Nanobody variants against a YdhG-like protein

A lysine on a loop of the target sat among several nanobody side chains in the starting model, near a group of tyrosines and an arginine. The target was a YdhG-like domain-containing protein from Rhodobacterales. Everything said here about structures and binding came from computed predictions, and none of it was measured.

Target sequence: MDEVAEFLAKVEPPRRHAEASELDALFRKVTGWQPRFYKGGMLGYGRYDYTYASGRSGSTFATGFAPRKAKLSIYIMPGYANFDPILARLGKHSKGKSCLYLNKLADADTDVLAELVRAGLKDLNGHWPVQPT

Starting nanobody: QVQLVETGGGLVQPGGSLKLSCAASGSPVSDLAMGWYRQAPGKQRELVATMSHFGSTNSEDSVKGRFTISRDNAKNTVYLQMNSLKPEDTAVYYCNADEDYYGLLSYWGQGTQVTVSS

Predicted starting complex, target first:
């Protein structure tokens, strides 16, 4: 069973479904990694293992996206590093602490988005080793 | 489970200062990515300032230079120092903590009211 294909097939409306397919293709091309489905409606690419000073540890995807009904969530952690020069060229967006939001994929320059994904992975790898999926 | 309690809100004159506190329990604040958000009447909740899991800080443009996020690991508390307050800073201020890096395990405080009025 292919959880990724099953998830993508269920994405609505048709515009969001097309956007999710296009984002999956972009993430596969930029990262060279396969996606994995994560509970809560996300596709993740790559992996990293973390250990906090407390000794608490875990593992999760290195980058990814969630095709939400209202917005596309892009997981590149823009609140942790200065991505403002790249974000200024991206097009219409908003940002949270740990992700980037697009109302629609057409609002963004996809070459700039690819640049941002690469920058986010480089930043994350500076903290914890990033590995393929 | 992480619990967050904000304190320090109140009424202050324009140009004044306040320091908000967010006391955390259930996890060390050093393991959490912390944020301050605010919501003015009739407005959407907006991010104000962040502290990453690595201790890096950022303030949003509307408050940059005036608001500073900090923490005290011994007290397990995060702060928002608010200087040069303006009437447009009037809002309920919320503390937020992300246990994971992408906010998939996220916790919110109850909020504390800040009113800037002459």

Residues were numbered sequentially along each chain, without an antibody numbering scheme. A script chose the changes, and each variant was built on and compared with the best design so far, called the working design.

The first variant combined D31N, T50A and D98L. In CDR1, binder D31 had packed on target Y52, hydrogen-bonded to S54 and formed a salt bridge with R56. Binder T50 and D98 had rested against the loop lysine, target K97, with D98 making a second salt bridge. With these changes, predicted binding appeared greatly diminished, and they were dropped. No reliable pose emerged, possibly because both charge pairs went at once.

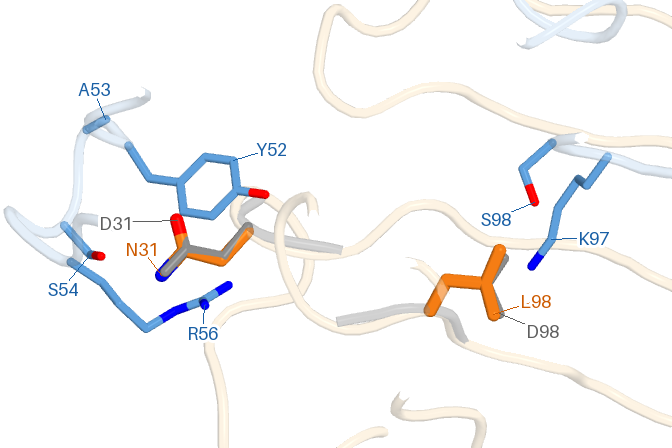
D31N and D98L laid onto the earlier pose near target R56 and K97, with old side chains gray, new ones orange and target residues blue. Dashes in these pictures mark polar contacts in a single prediction; the discussion ignores those that don't recur across predictions.

Next came S52Y, S56R and Y101P. Binder S52 had packed on target Y80, S56 had grazed it, and Y101 had lain against target Y48, Y50, Y52 and M77. The models suggested stronger binding, and this became the working design. The new tyrosine reached target G79 and K97, the arginine hydrogen-bonded to the backbone of G79 and Y80, and the proline packed on Y50. Longer CDR2 side chains may have bridged a gap, though no change was tested alone.

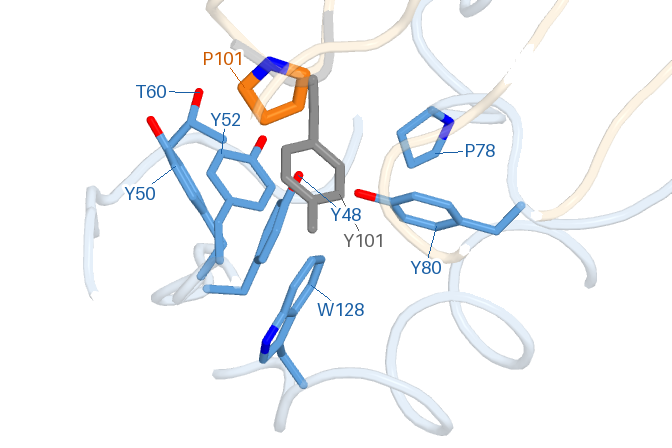
Y101P with target Y48, Y50, Y52 and T60.

R56V and D98T replaced the binder arginine lying along target G79 to A81 and the aspartate paired with target K97. Predicted affinity was far lower than for the working design, which was retained. The valine found no lasting contact, and the threonine hydrogen-bonded to K97 but could not offer it a charge. Either loss could have been responsible.

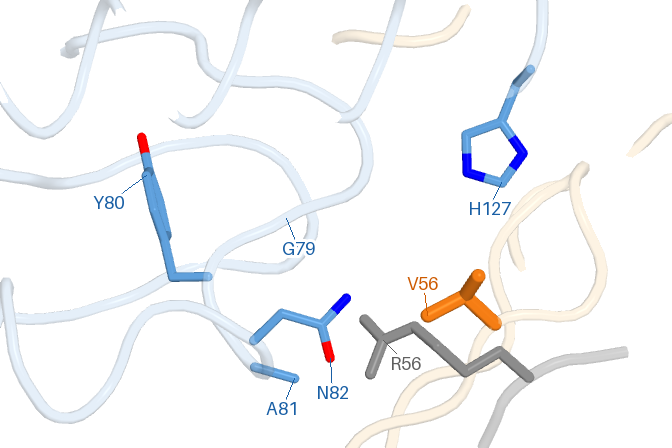
R56V with target G79, Y80, A81 and N82.

D31Y and F54G altered the binder's link to target Y52, S54 and R56, and a CDR2 ring that packed on target Y80, H127 and W128. Modelled binding appeared essentially unaffected, and neither change was kept. The tyrosine packed on target A53, while the glycine held no steady contact. New contacts elsewhere, including binder A33 with target K97, may have offset the losses.

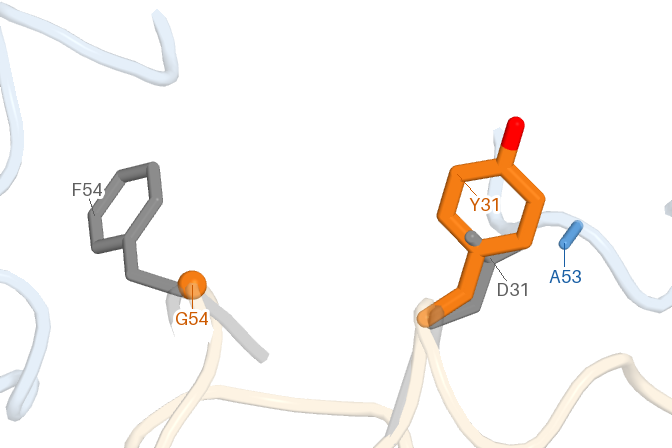
D31Y and F54G with target A53, the old binder laid onto the new pose.

H53R and F54L were made together in CDR2. Binder H53 had touched target Y52 and Y80, and F54 had touched Y80, H127 and W128. The prediction was that the pair strengthened binding, so both were carried forward. The arginine packed on and hydrogen-bonded to target Y52, despite the nearby positive charge of target R56, and the leucine stayed on Y80. Binder D31 also gained a bond to the target S54 backbone, so the benefit may have been partly indirect.

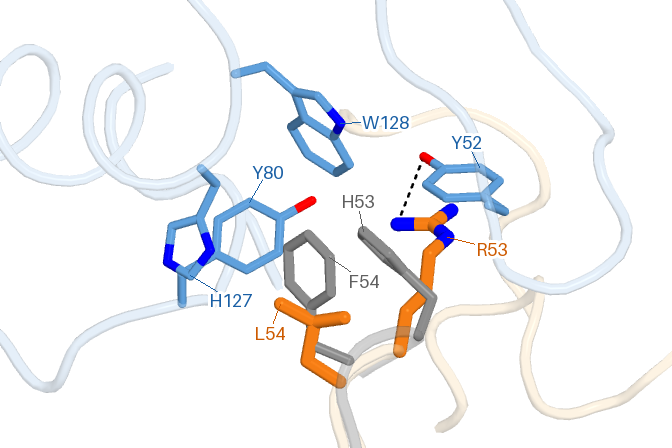
H53R and F54L with target Y52, Y80, H127 and W128.

D31S, Y52A and D98G shortened three binder residues: the aspartates paired with target R56 and K97, and the tyrosine touching target G79 and the K97 backbone. This variant's computed affinity was far below that of the working design, and it was discarded. As in the first variant, it could not be placed with confidence, which again suggested that losing both salt bridges was costly.

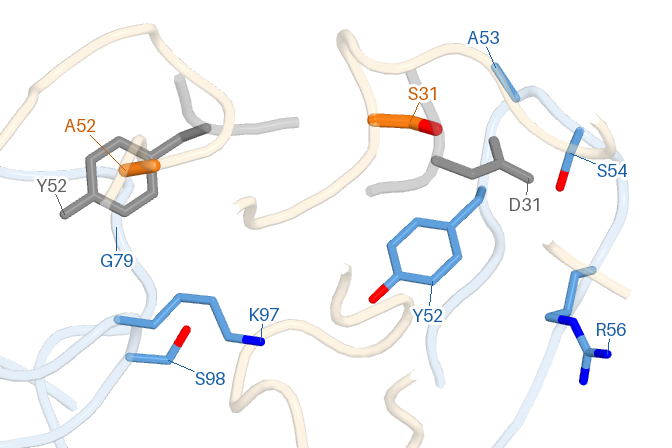
D31S and Y52A with target Y52, S54, R56, G79 and K97.

T50R and E99P followed. Binder T50 had packed on target K97, and E99 had packed on target R56 and bonded to it through the backbone. In their presence, predicted binding fell sharply, and the working design stood. The arginine bonded to the target G96 backbone but brought positive charge close to K95, while the proline kept the backbone bond and lost the packing. Repulsion from this lysine-bearing loop was one plausible cause.

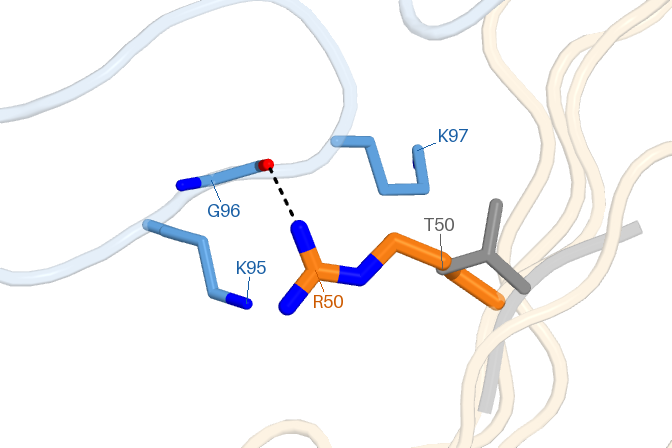
T50R with target K95, G96 and K97.

L54M changed only the binder leucine resting on target Y80. The models suggested that it left binding about the same, and leucine was retained. Methionine merely brushed target H127, so the packing on Y80 from this position probably contributed little.

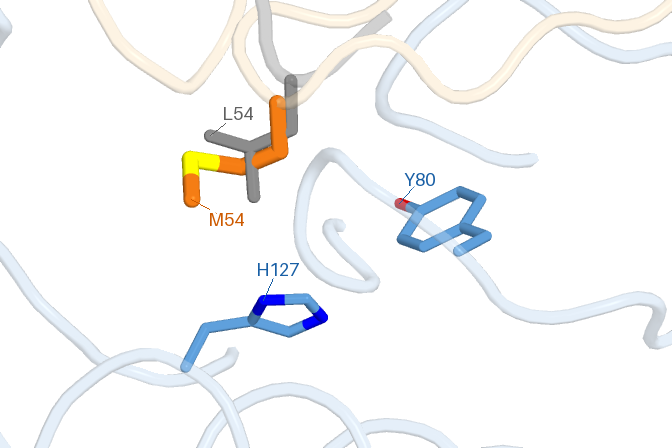
L54M with target Y80 and H127.

D31F and D98E replaced the binder aspartates facing target R56 and K97. Predicted affinity came out lower, and both changes were set aside. The glutamate preserved the K97 salt bridge and added a bond to target S98, but the phenylalanine only packed on target A53. The lost polar contacts at position 31, along with hydrogen bonds lost from binder Y52, R53 and E99, may have outweighed the gains.

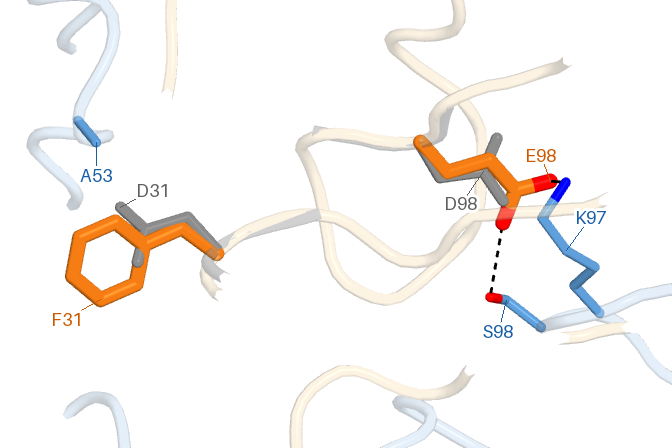
D31F and D98E with target A53, K97 and S98, the old binder laid onto the new pose.

L104E put an acid in place of a CDR3 leucine that had packed on target M42 and Y75. With it, modelled binding appeared diminished, so the leucine stayed. The glutamate still touched M42 but no longer packed on Y75. This largely nonpolar patch probably gave a carboxylate little in return for the water it had to shed.

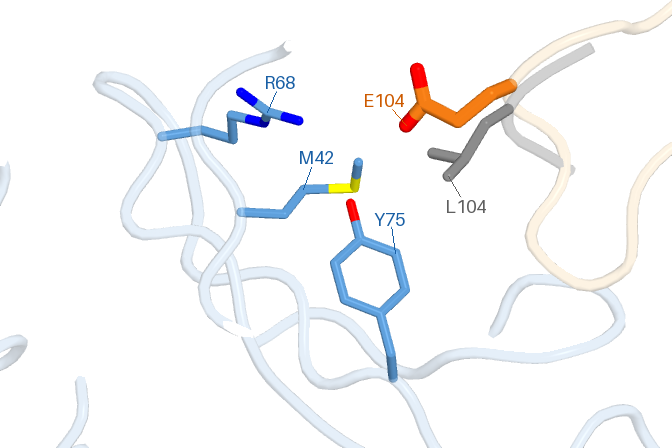
L104E with target M42, R68 and Y75.

Y52S and P101Y restored two starting residues, alongside R53F. Binder Y52 had touched target G79 and K97, R53 had bonded to target Y52, and P101 had packed on target Y50 and T60. The combination was predicted to weaken binding greatly and was not kept. The serine barely reached target P78 and G79, the phenylalanine packed on target Y52 without a hydrogen bond, and the tyrosine lay on M77. Lost CDR2 hydrogen bonds may have mattered, but the effects could not be separated.

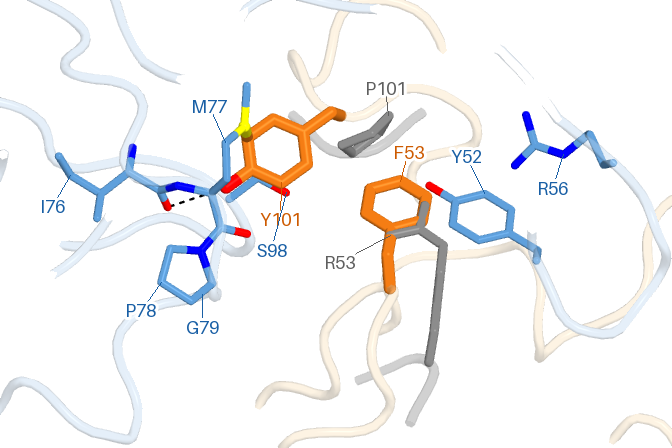
P101Y and R53F with target Y52, R56, M77 and S98.

P28I and S30E changed CDR1 residues that had only skimmed target S54 and A53, respectively. Computed affinity was higher, and the variant became the working design. The isoleucine packed on both target residues, the glutamate remained at the edge of A53, and binder D31 gained a bond to the A53 backbone. A closer fit of CDR1 against this target loop seemed the likely reason.

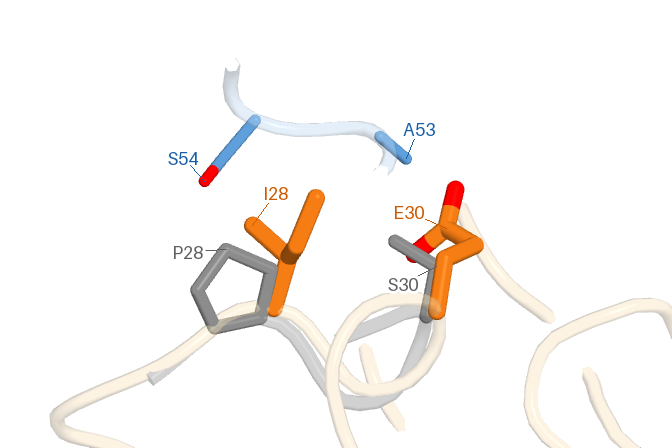
P28I and S30E with target A53 and S54.

D31Y was then paired with L54F. Binder D31 had been bonded to target A53, S54 and R56, and L54 had packed on target Y80 and H127. Predicted binding appeared much diminished, and the pair was dropped. The phenylalanine kept the leucine's partners, whereas the tyrosine only packed on A53, and binder I28 and E99 each lost a contact. D31Y had been tolerated earlier alongside F54G, so its cost apparently depended on the rest of the design.

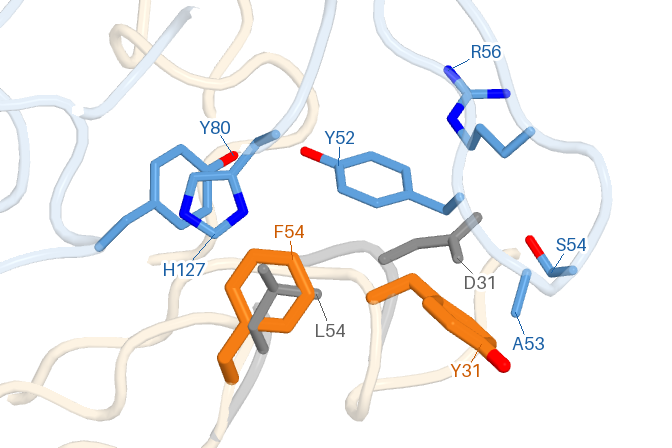
D31Y and L54F with target A53, S54, R56, Y80 and H127.

I28G and L54V trimmed the binder side chains packed on target A53 and S54 and on target Y80 and H127. The models indicated weaker binding, and the working design was unchanged. The glycine had no stable contact, the valine shifted to target H127 and W128, and binder D31 lost its backbone bond to target R56. Since position 54 had tolerated other residues, lost CDR1 packing was the likelier cause.

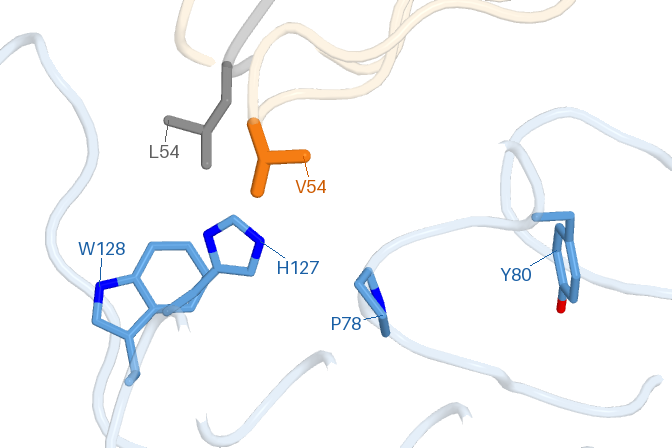
L54V with target P78, Y80, H127 and W128.

Y102N replaced a CDR3 tyrosine that had packed on target T60, F61, Y75 and M77 and bonded to the backbone of F61 and A62. Predicted affinity was higher than for the working design, and the change was kept. The asparagine packed on target M42 and F61, hydrogen-bonded to T60 and made a backbone bond to S98. A compact polar group may have fitted more easily than the ring, although the contacts alone did not explain the gain.

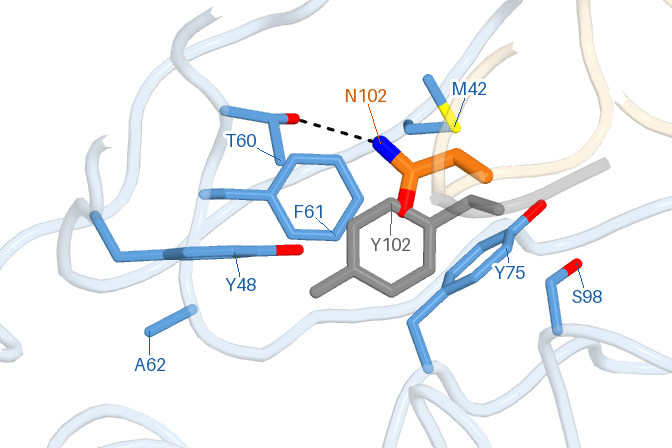
Y102N with target M42, T60, F61, Y75 and S98.

This last variant was the best overall. It carried P28I, S30E, S52Y, H53R, F54L, S56R, Y101P and Y102N, had a confidently modelled interface and was predicted to bind far better than the starting nanobody.

Final nanobody: QVQLVETGGGLVQPGGSLKLSCAASGSIVEDLAMGWYRQAPGKQRELVATMYRLGRTNSEDSVKGRFTISRDNAKNTVYLQMNSLKPEDTAVYYCNADEDPNGLLSYWGQGTQVTVSS

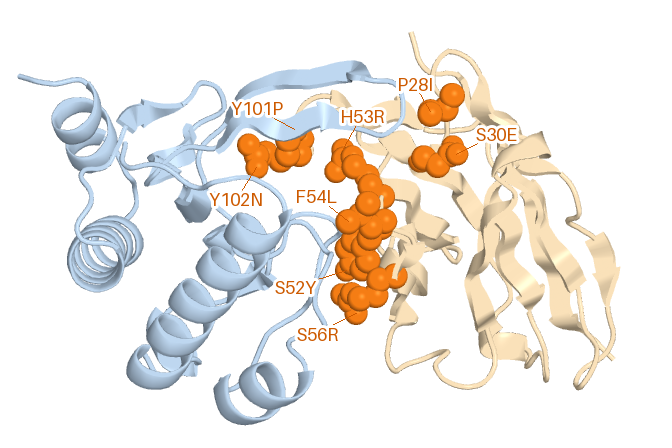
The final complex, with the target pale blue, the binder pale orange and side chains that differ from the start as orange spheres.

The predictions favored binder aspartates at 31 and 98, opposite target R56 and K97, although neither was changed alone and one variant tolerated the loss of D31. In CDR2 they favored threonine at 50, tyrosine at 52 and long hydrogen-bonding arginines at 53 and 56, while position 54 was more permissive. Isoleucine at binder position 28 suited the target's A53 and S54 loop. In CDR3, proline at 101 came with an improved combination, and single changes supported asparagine at 102 near target T60 and nonpolar leucine at 104 against target M42. The models argued against removing both salt bridges, shortening the CDR2 side chains at 52 and 56, bringing positive charge near target K95, or placing an acid on the M42 and Y75 patch.